Student: The target is a PemK/MazF family toxin of a type II toxin-antitoxin system, from the Terrabacteria group: MSDPIVVGDVVSARFPTQNPQGREQEGIRPALVIGVPQKLGIPRFPLIIVAPMTSDRNQIWAAASPTLYPQLATGEAGLPQNSIILLDQVRAIDSNRIVRYLGSLSSDRYRRIFNSLQTMLLP

The starting binder is an antibody Fv: VH: QVQLVQSGAEVKKPGASVKVSCKASGYTLKYRIFEWVRQAPRQGLEWMGEINFHFGGVRLNQKFKDRVTMTRDTSTSTVYMELSSLRSEDTAVYYCARNSEVSPYAYWGQGTLVTVSS VL: DIVMTQTPLSLSVTPGQPASISCRSSQSVESDYGMLYVYWYLHKPGQPPQLLIYEASNRASGVPDRFSGSGSGTDFTLKISRVEAEDVGVYYCMQFWTDLNTFGGGTKVEIK

Where do they meet?

Tutor: The VH loops cover a largely hydrophobic patch around target Ile5, Ile48, Ile98 and Tyr101. The VL loops lie over target Ile28, Pro30 and Pro80, among arginines including Arg14, Arg29 and Arg100. Binder residues carry a VH or VL label, and numbering runs sequentially along each chain, without an antibody scheme. All the complexes are modeled and all the outcomes predicted from them, so nothing here is measured. Each mutant is compared with the reference, the best design so far.

Student: What does VH His54Asn do?

Tutor: Predicted affinity holds steady. The histidine rests against target Ile5, whereas asparagine hydrogen-bonds to the backbone of target Asp3. The trade seems even, and the start remains the reference.

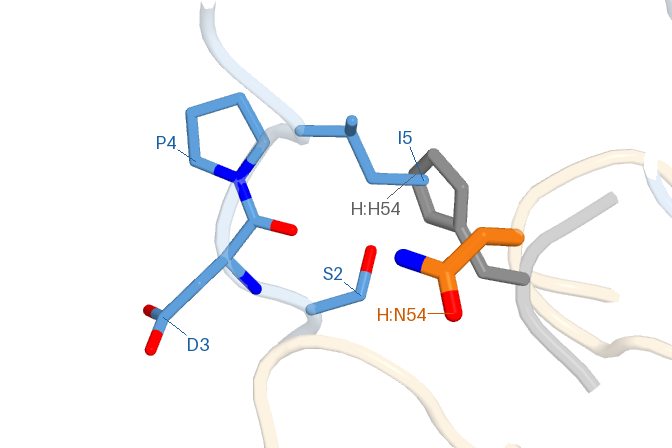
VH His54Asn beside target Ser2, Asp3, Pro4 and Ile5, with the old side chain gray, the new one orange and target residues blue. Each close-up shows one of several predicted models, with close polar atoms joined by dashes; the description keeps to bonds found in a majority of the models.

Student: And VL Tyr33Gln?

Tutor: There is little change in predicted affinity, so tyrosine stays. Its ring lies among target Pro30, Thr54, Ser55, Pro80 and Gln81, and it hydrogen-bonds to Ser83. Glutamine covers less but still meets the prolines, keeps the backbone bond to target Gln81 and bonds to Ser55. A long polar side chain can apparently stand in for the ring.

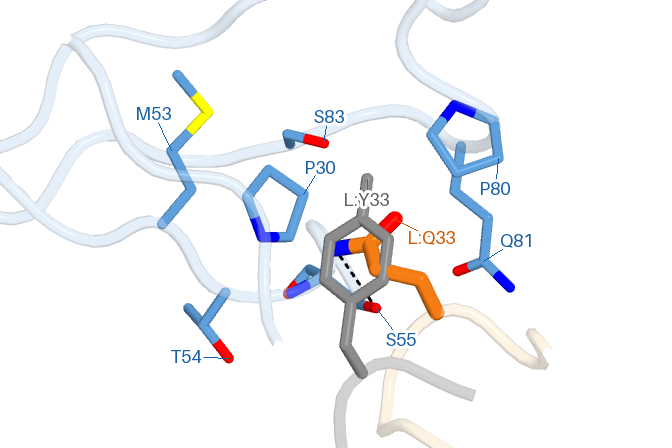
VL Tyr33Gln among target Pro30, Ser55, Pro80, Gln81 and Ser83.

Student: What about VH Ile33Asp together with VH Asn52Gly?

Tutor: Predicted affinity stays level, and neither swap is kept. VH Ile33 only grazes target Ile98 and Val99, and VH Asn52 only brushes target Ser95, so there is probably little to lose. The aspartate still skims target Ile98, while the glycine has no lasting contact.

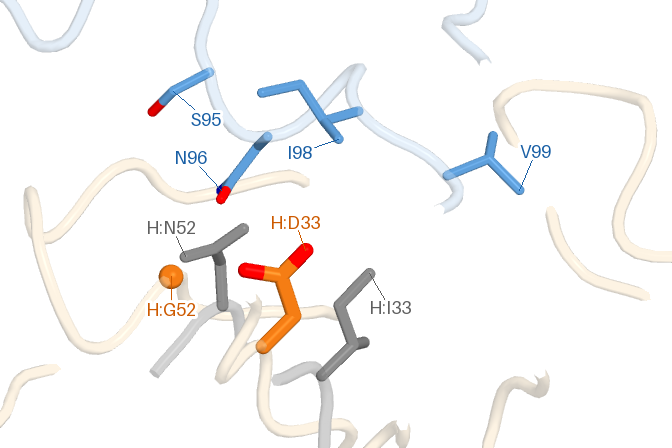
VH Ile33Asp and Asn52Gly near target Ser95, Asn96, Ile98 and Val99.

Student: How does VH Tyr31Val fare?

Tutor: Predicted affinity rises sharply, and this mutant becomes the reference. Tyrosine touches target Ile5, Val11, Ile98 and Tyr101 and hydrogen-bonds to Asp9. Valine gives up that bond and settles against target Ile98, Arg100 and Tyr101. A compact hydrophobic group may fit this patch more comfortably than a large ring, though the contacts alone don't explain so large a gain.

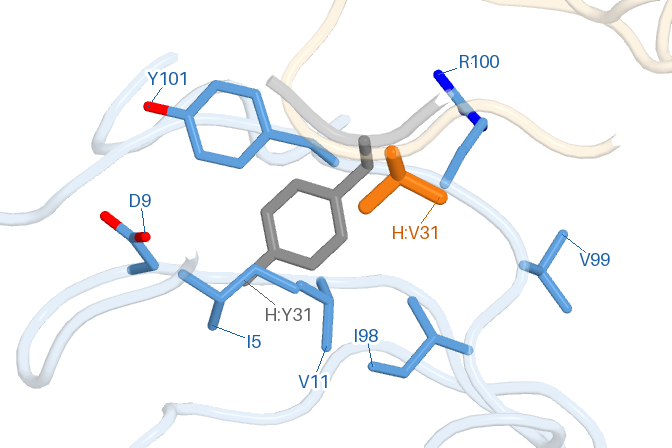
VH Tyr31Val with target Ile5, Asp9, Val11, Ile98, Arg100 and Tyr101.

Student: What happens with VL Glu55Arg?

Tutor: Predicted affinity falls, so glutamate stays. It forms a salt bridge with target Arg100, whereas the new arginine merely grazes target Pro80. The backbone hydrogen bond from VH Glu101 to target Arg100 also disappears. Reversing the charge probably costs more than the contacts gained elsewhere repay.

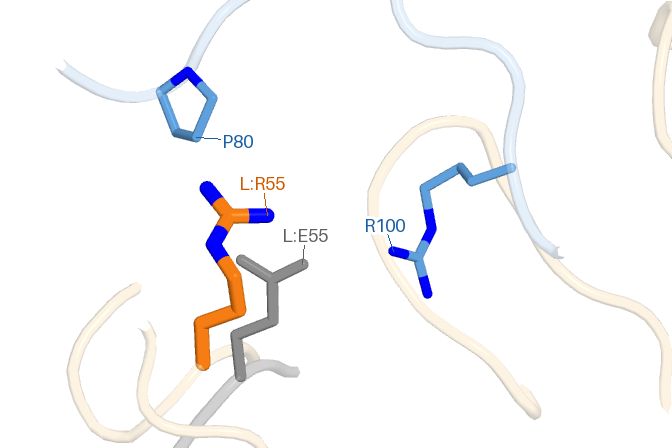
VL Glu55Arg near target Pro80 and Arg100.

Student: And VH Gly57Ser?

Tutor: Here predicted affinity rises, and the serine joins VH Val31 in the reference. Glycine scarcely reaches target Asn96. Serine sits against that residue and hydrogen-bonds to its backbone and to target Ser95. A small hydroxyl side chain seems well matched to this polar helical turn, reaching its partners with little added bulk.

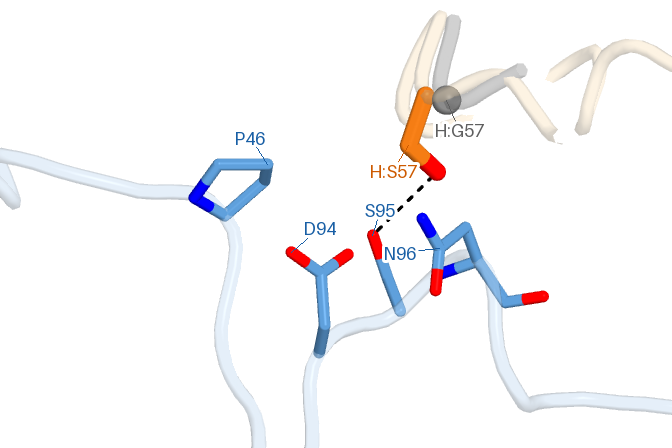
VH Gly57Ser beside target Pro46, Asp94, Ser95 and Asn96.

Student: What does VH His54Tyr give?

Tutor: About the same predicted affinity, so histidine is retained. In this reference it leans on target Pro4, and tyrosine does likewise. The larger ring appears to add nothing useful.

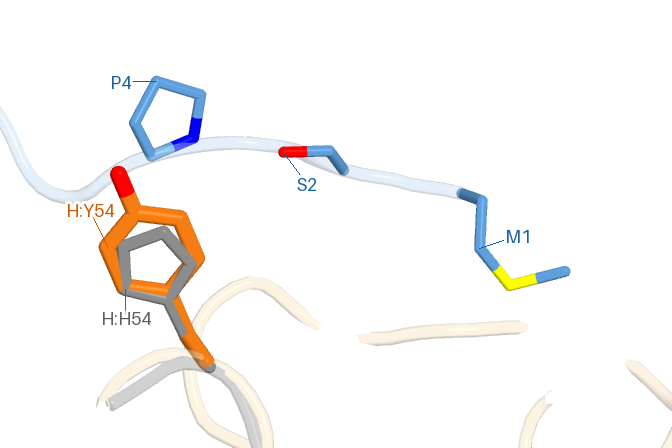
VH His54Tyr near target Met1, Ser2 and Pro4.

Student: Suppose VH Val31Phe is combined with VH His54Leu?

Tutor: The pair makes predicted affinity fall, and the reference stands. Phenylalanine keeps valine's contacts with target Ile5, Ile98 and Tyr101 but trades Arg100 for Val11, much like the original tyrosine. Leucine leaves target Pro4 and only skims Ser2, Asp3 and Ile5. The result fits the idea that a ring suits VH position 31 poorly, but the leucine could share the blame.

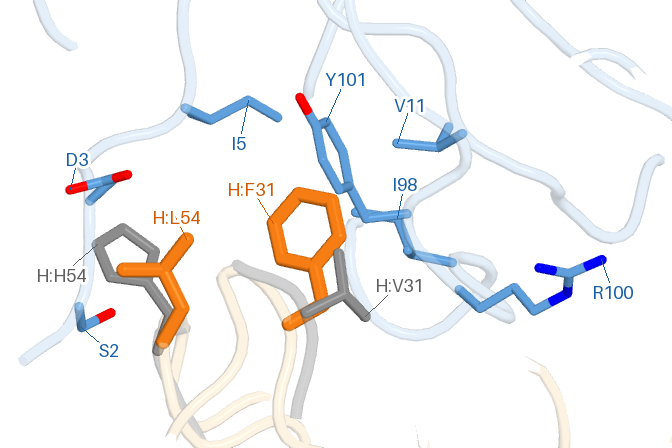
VH Val31Phe and His54Leu with target Asp3, Ile5, Val11, Ile98, Arg100 and Tyr101.

Student: How about VL Asp99Glu?

Tutor: Predicted affinity hardly moves, and the swap is dropped. Aspartate lightly touches target Arg14, while the longer glutamate forms a salt bridge with target Arg97. The cost of taking charged groups out of water may cancel that attraction.

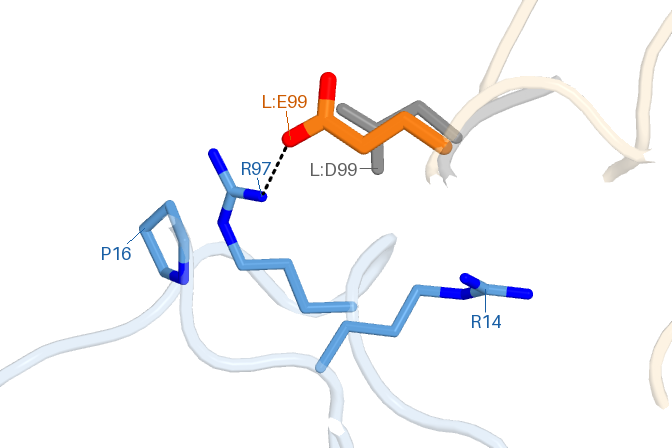
VL Asp99Glu near target Arg14, Pro16 and Arg97.

Student: And VL Tyr37Leu?

Tutor: That leaves predicted affinity much as it is, so tyrosine remains. Both side chains lie against target Ile28, but leucine cannot make tyrosine's hydrogen bond to its backbone. That bond therefore looks dispensable.

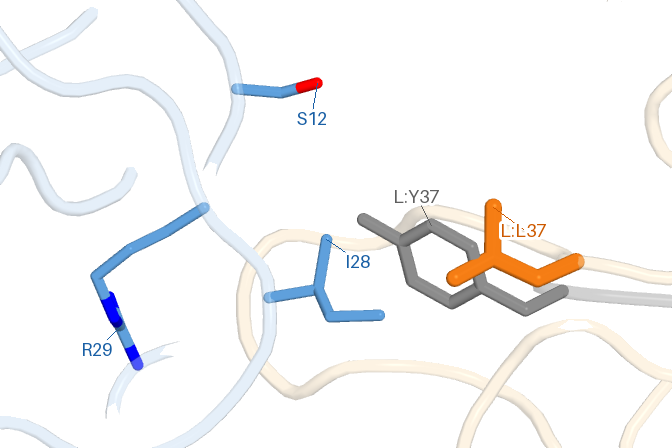
VL Tyr37Leu beside target Ser12, Ile28 and Arg29.

Student: What comes of VH Arg32Leu with VL Phe96Arg?

Tutor: No real shift in predicted affinity, and neither is carried forward. VH Arg32 only brushes target Ser2 in this reference, and leucine finds no stable partner. VL Arg96 keeps phenylalanine's backbone hydrogen bond to target Arg14, but loses the contact with Val99 and brings a positive charge near Arg14. New contacts, such as VH Ile33 against target Val99, may compensate.

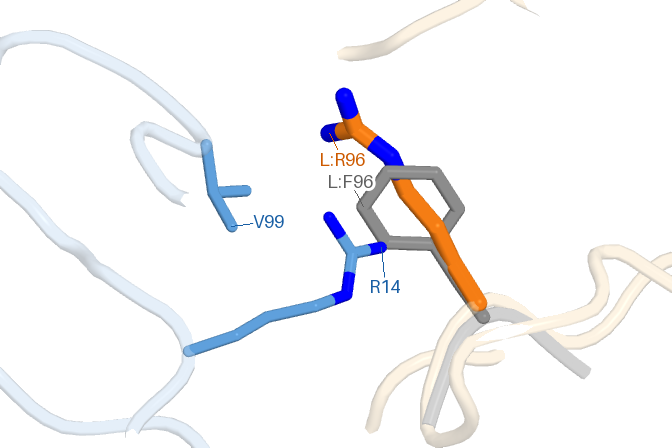
VL Phe96Arg with target Arg14 and Val99.

Student: What about VH Val58Gln?

Tutor: Predicted affinity is essentially unchanged, and valine stays. Either residue hydrogen-bonds to target Asn96 through its own backbone, which plausibly makes the side chain unimportant.

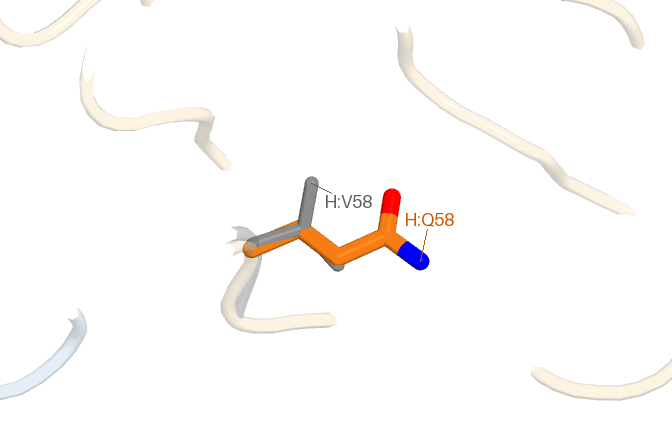
VH Val58Gln, with no target residue near enough to be drawn.

Student: And VL Met35Ile together with VL Phe96Ile?

Tutor: With these, predicted affinity rises, and both enter the reference. VL Met35 grazes target Pro80 and Arg100, and its replacement grazes only Pro80. VL Ile96 keeps the backbone bond to target Arg14 but loses the ring's contact with Val99. Meanwhile VH Ile33 meets target Val99, VH Phe55 meets target Ile5, and VH Lys30 bonds to the backbone of target Pro4, although some other contacts vanish. The isoleucines may let the loops settle better, but the contacts give no clear reason, and neither swap can be credited alone.

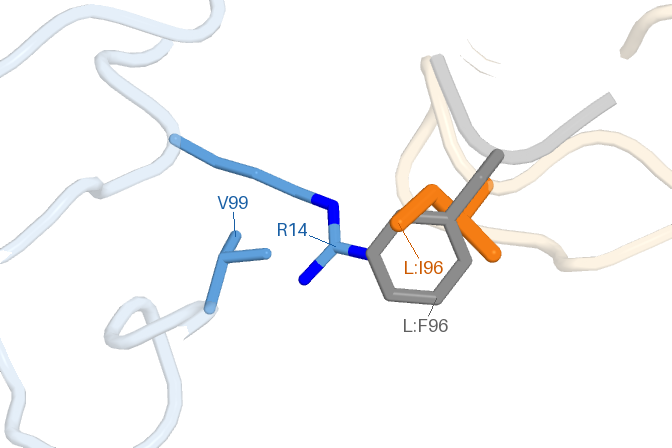
VL Phe96Ile with target Arg14 and Val99.

Student: What does VH Val58Thr do?

Tutor: It leaves predicted affinity flat, so the reference is unchanged. Threonine preserves valine's backbone hydrogen bond to target Asn96, as glutamine does, again suggesting that the main chain does the work here.

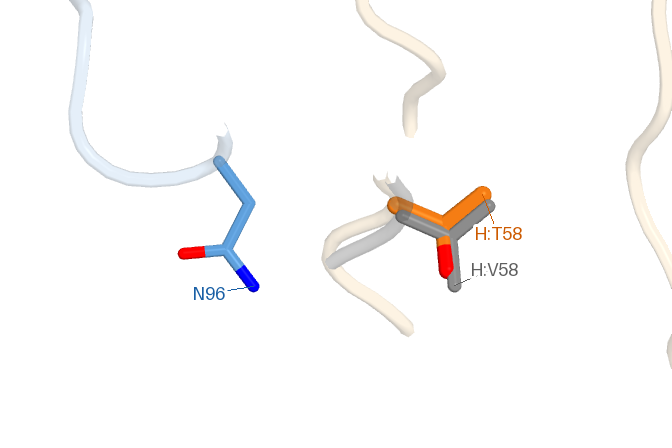
VH Val58Thr beside target Asn96.

Student: Which design is best overall?

Tutor: The one carrying VH Tyr31Val, VH Gly57Ser, VL Met35Ile and VL Phe96Ile. Its predicted affinity is far above that of the start, and its interface is modeled with confidence. Its sequence is: VH: QVQLVQSGAEVKKPGASVKVSCKASGYTLKVRIFEWVRQAPRQGLEWMGEINFHFGSVRLNQKFKDRVTMTRDTSTSTVYMELSSLRSEDTAVYYCARNSEVSPYAYWGQGTLVTVSS VL: DIVMTQTPLSLSVTPGQPASISCRSSQSVESDYGILYVYWYLHKPGQPPQLLIYEASNRASGVPDRFSGSGSGTDFTLKISRVEAEDVGVYYCMQIWTDLNTFGGGTKVEIK

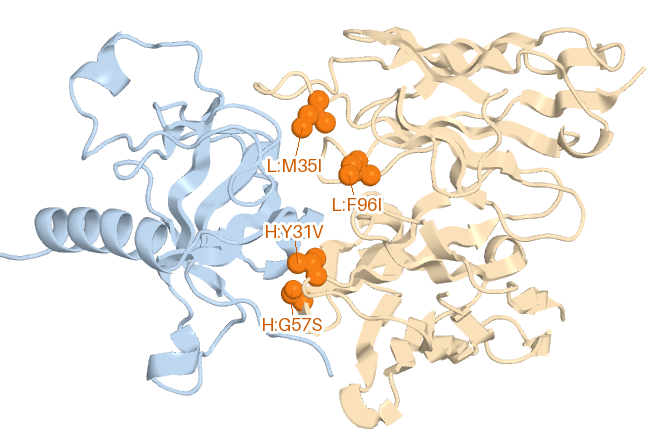
The whole final complex, with the target pale blue, the binder pale orange and side chains that differ from the start as orange spheres.

Student: So what does this target want from a binder?

Tutor: The predictions favor a compact hydrophobic residue at VH 31, against target Ile98, Arg100 and Tyr101, and a small hydrogen-bonding one at VH 57, beside target Ser95 and Asn96. They also favor isoleucines at VL 35 and 96, taken as a pair.

Much of the remaining modeled interface rests on VH Phe55 in the hydrophobic patch, VL Trp97 against target Ile28, and salt bridges from VH Lys30 to target Asp9 and VL Asp32 to target Arg29, though no mutant tests these. VL 33 accepts tyrosine or glutamine, VL 37 accepts tyrosine or leucine, and VH 58 seems to need mainly its backbone.

The predictions argue against arginine at VL 55, near target Arg100, and against a bulky ring at VH 31, most clearly tyrosine. They also warn against judging a swap by its polar bonds alone: a new salt bridge can leave predicted affinity flat, while a smaller side chain can give up a hydrogen bond and still do far better.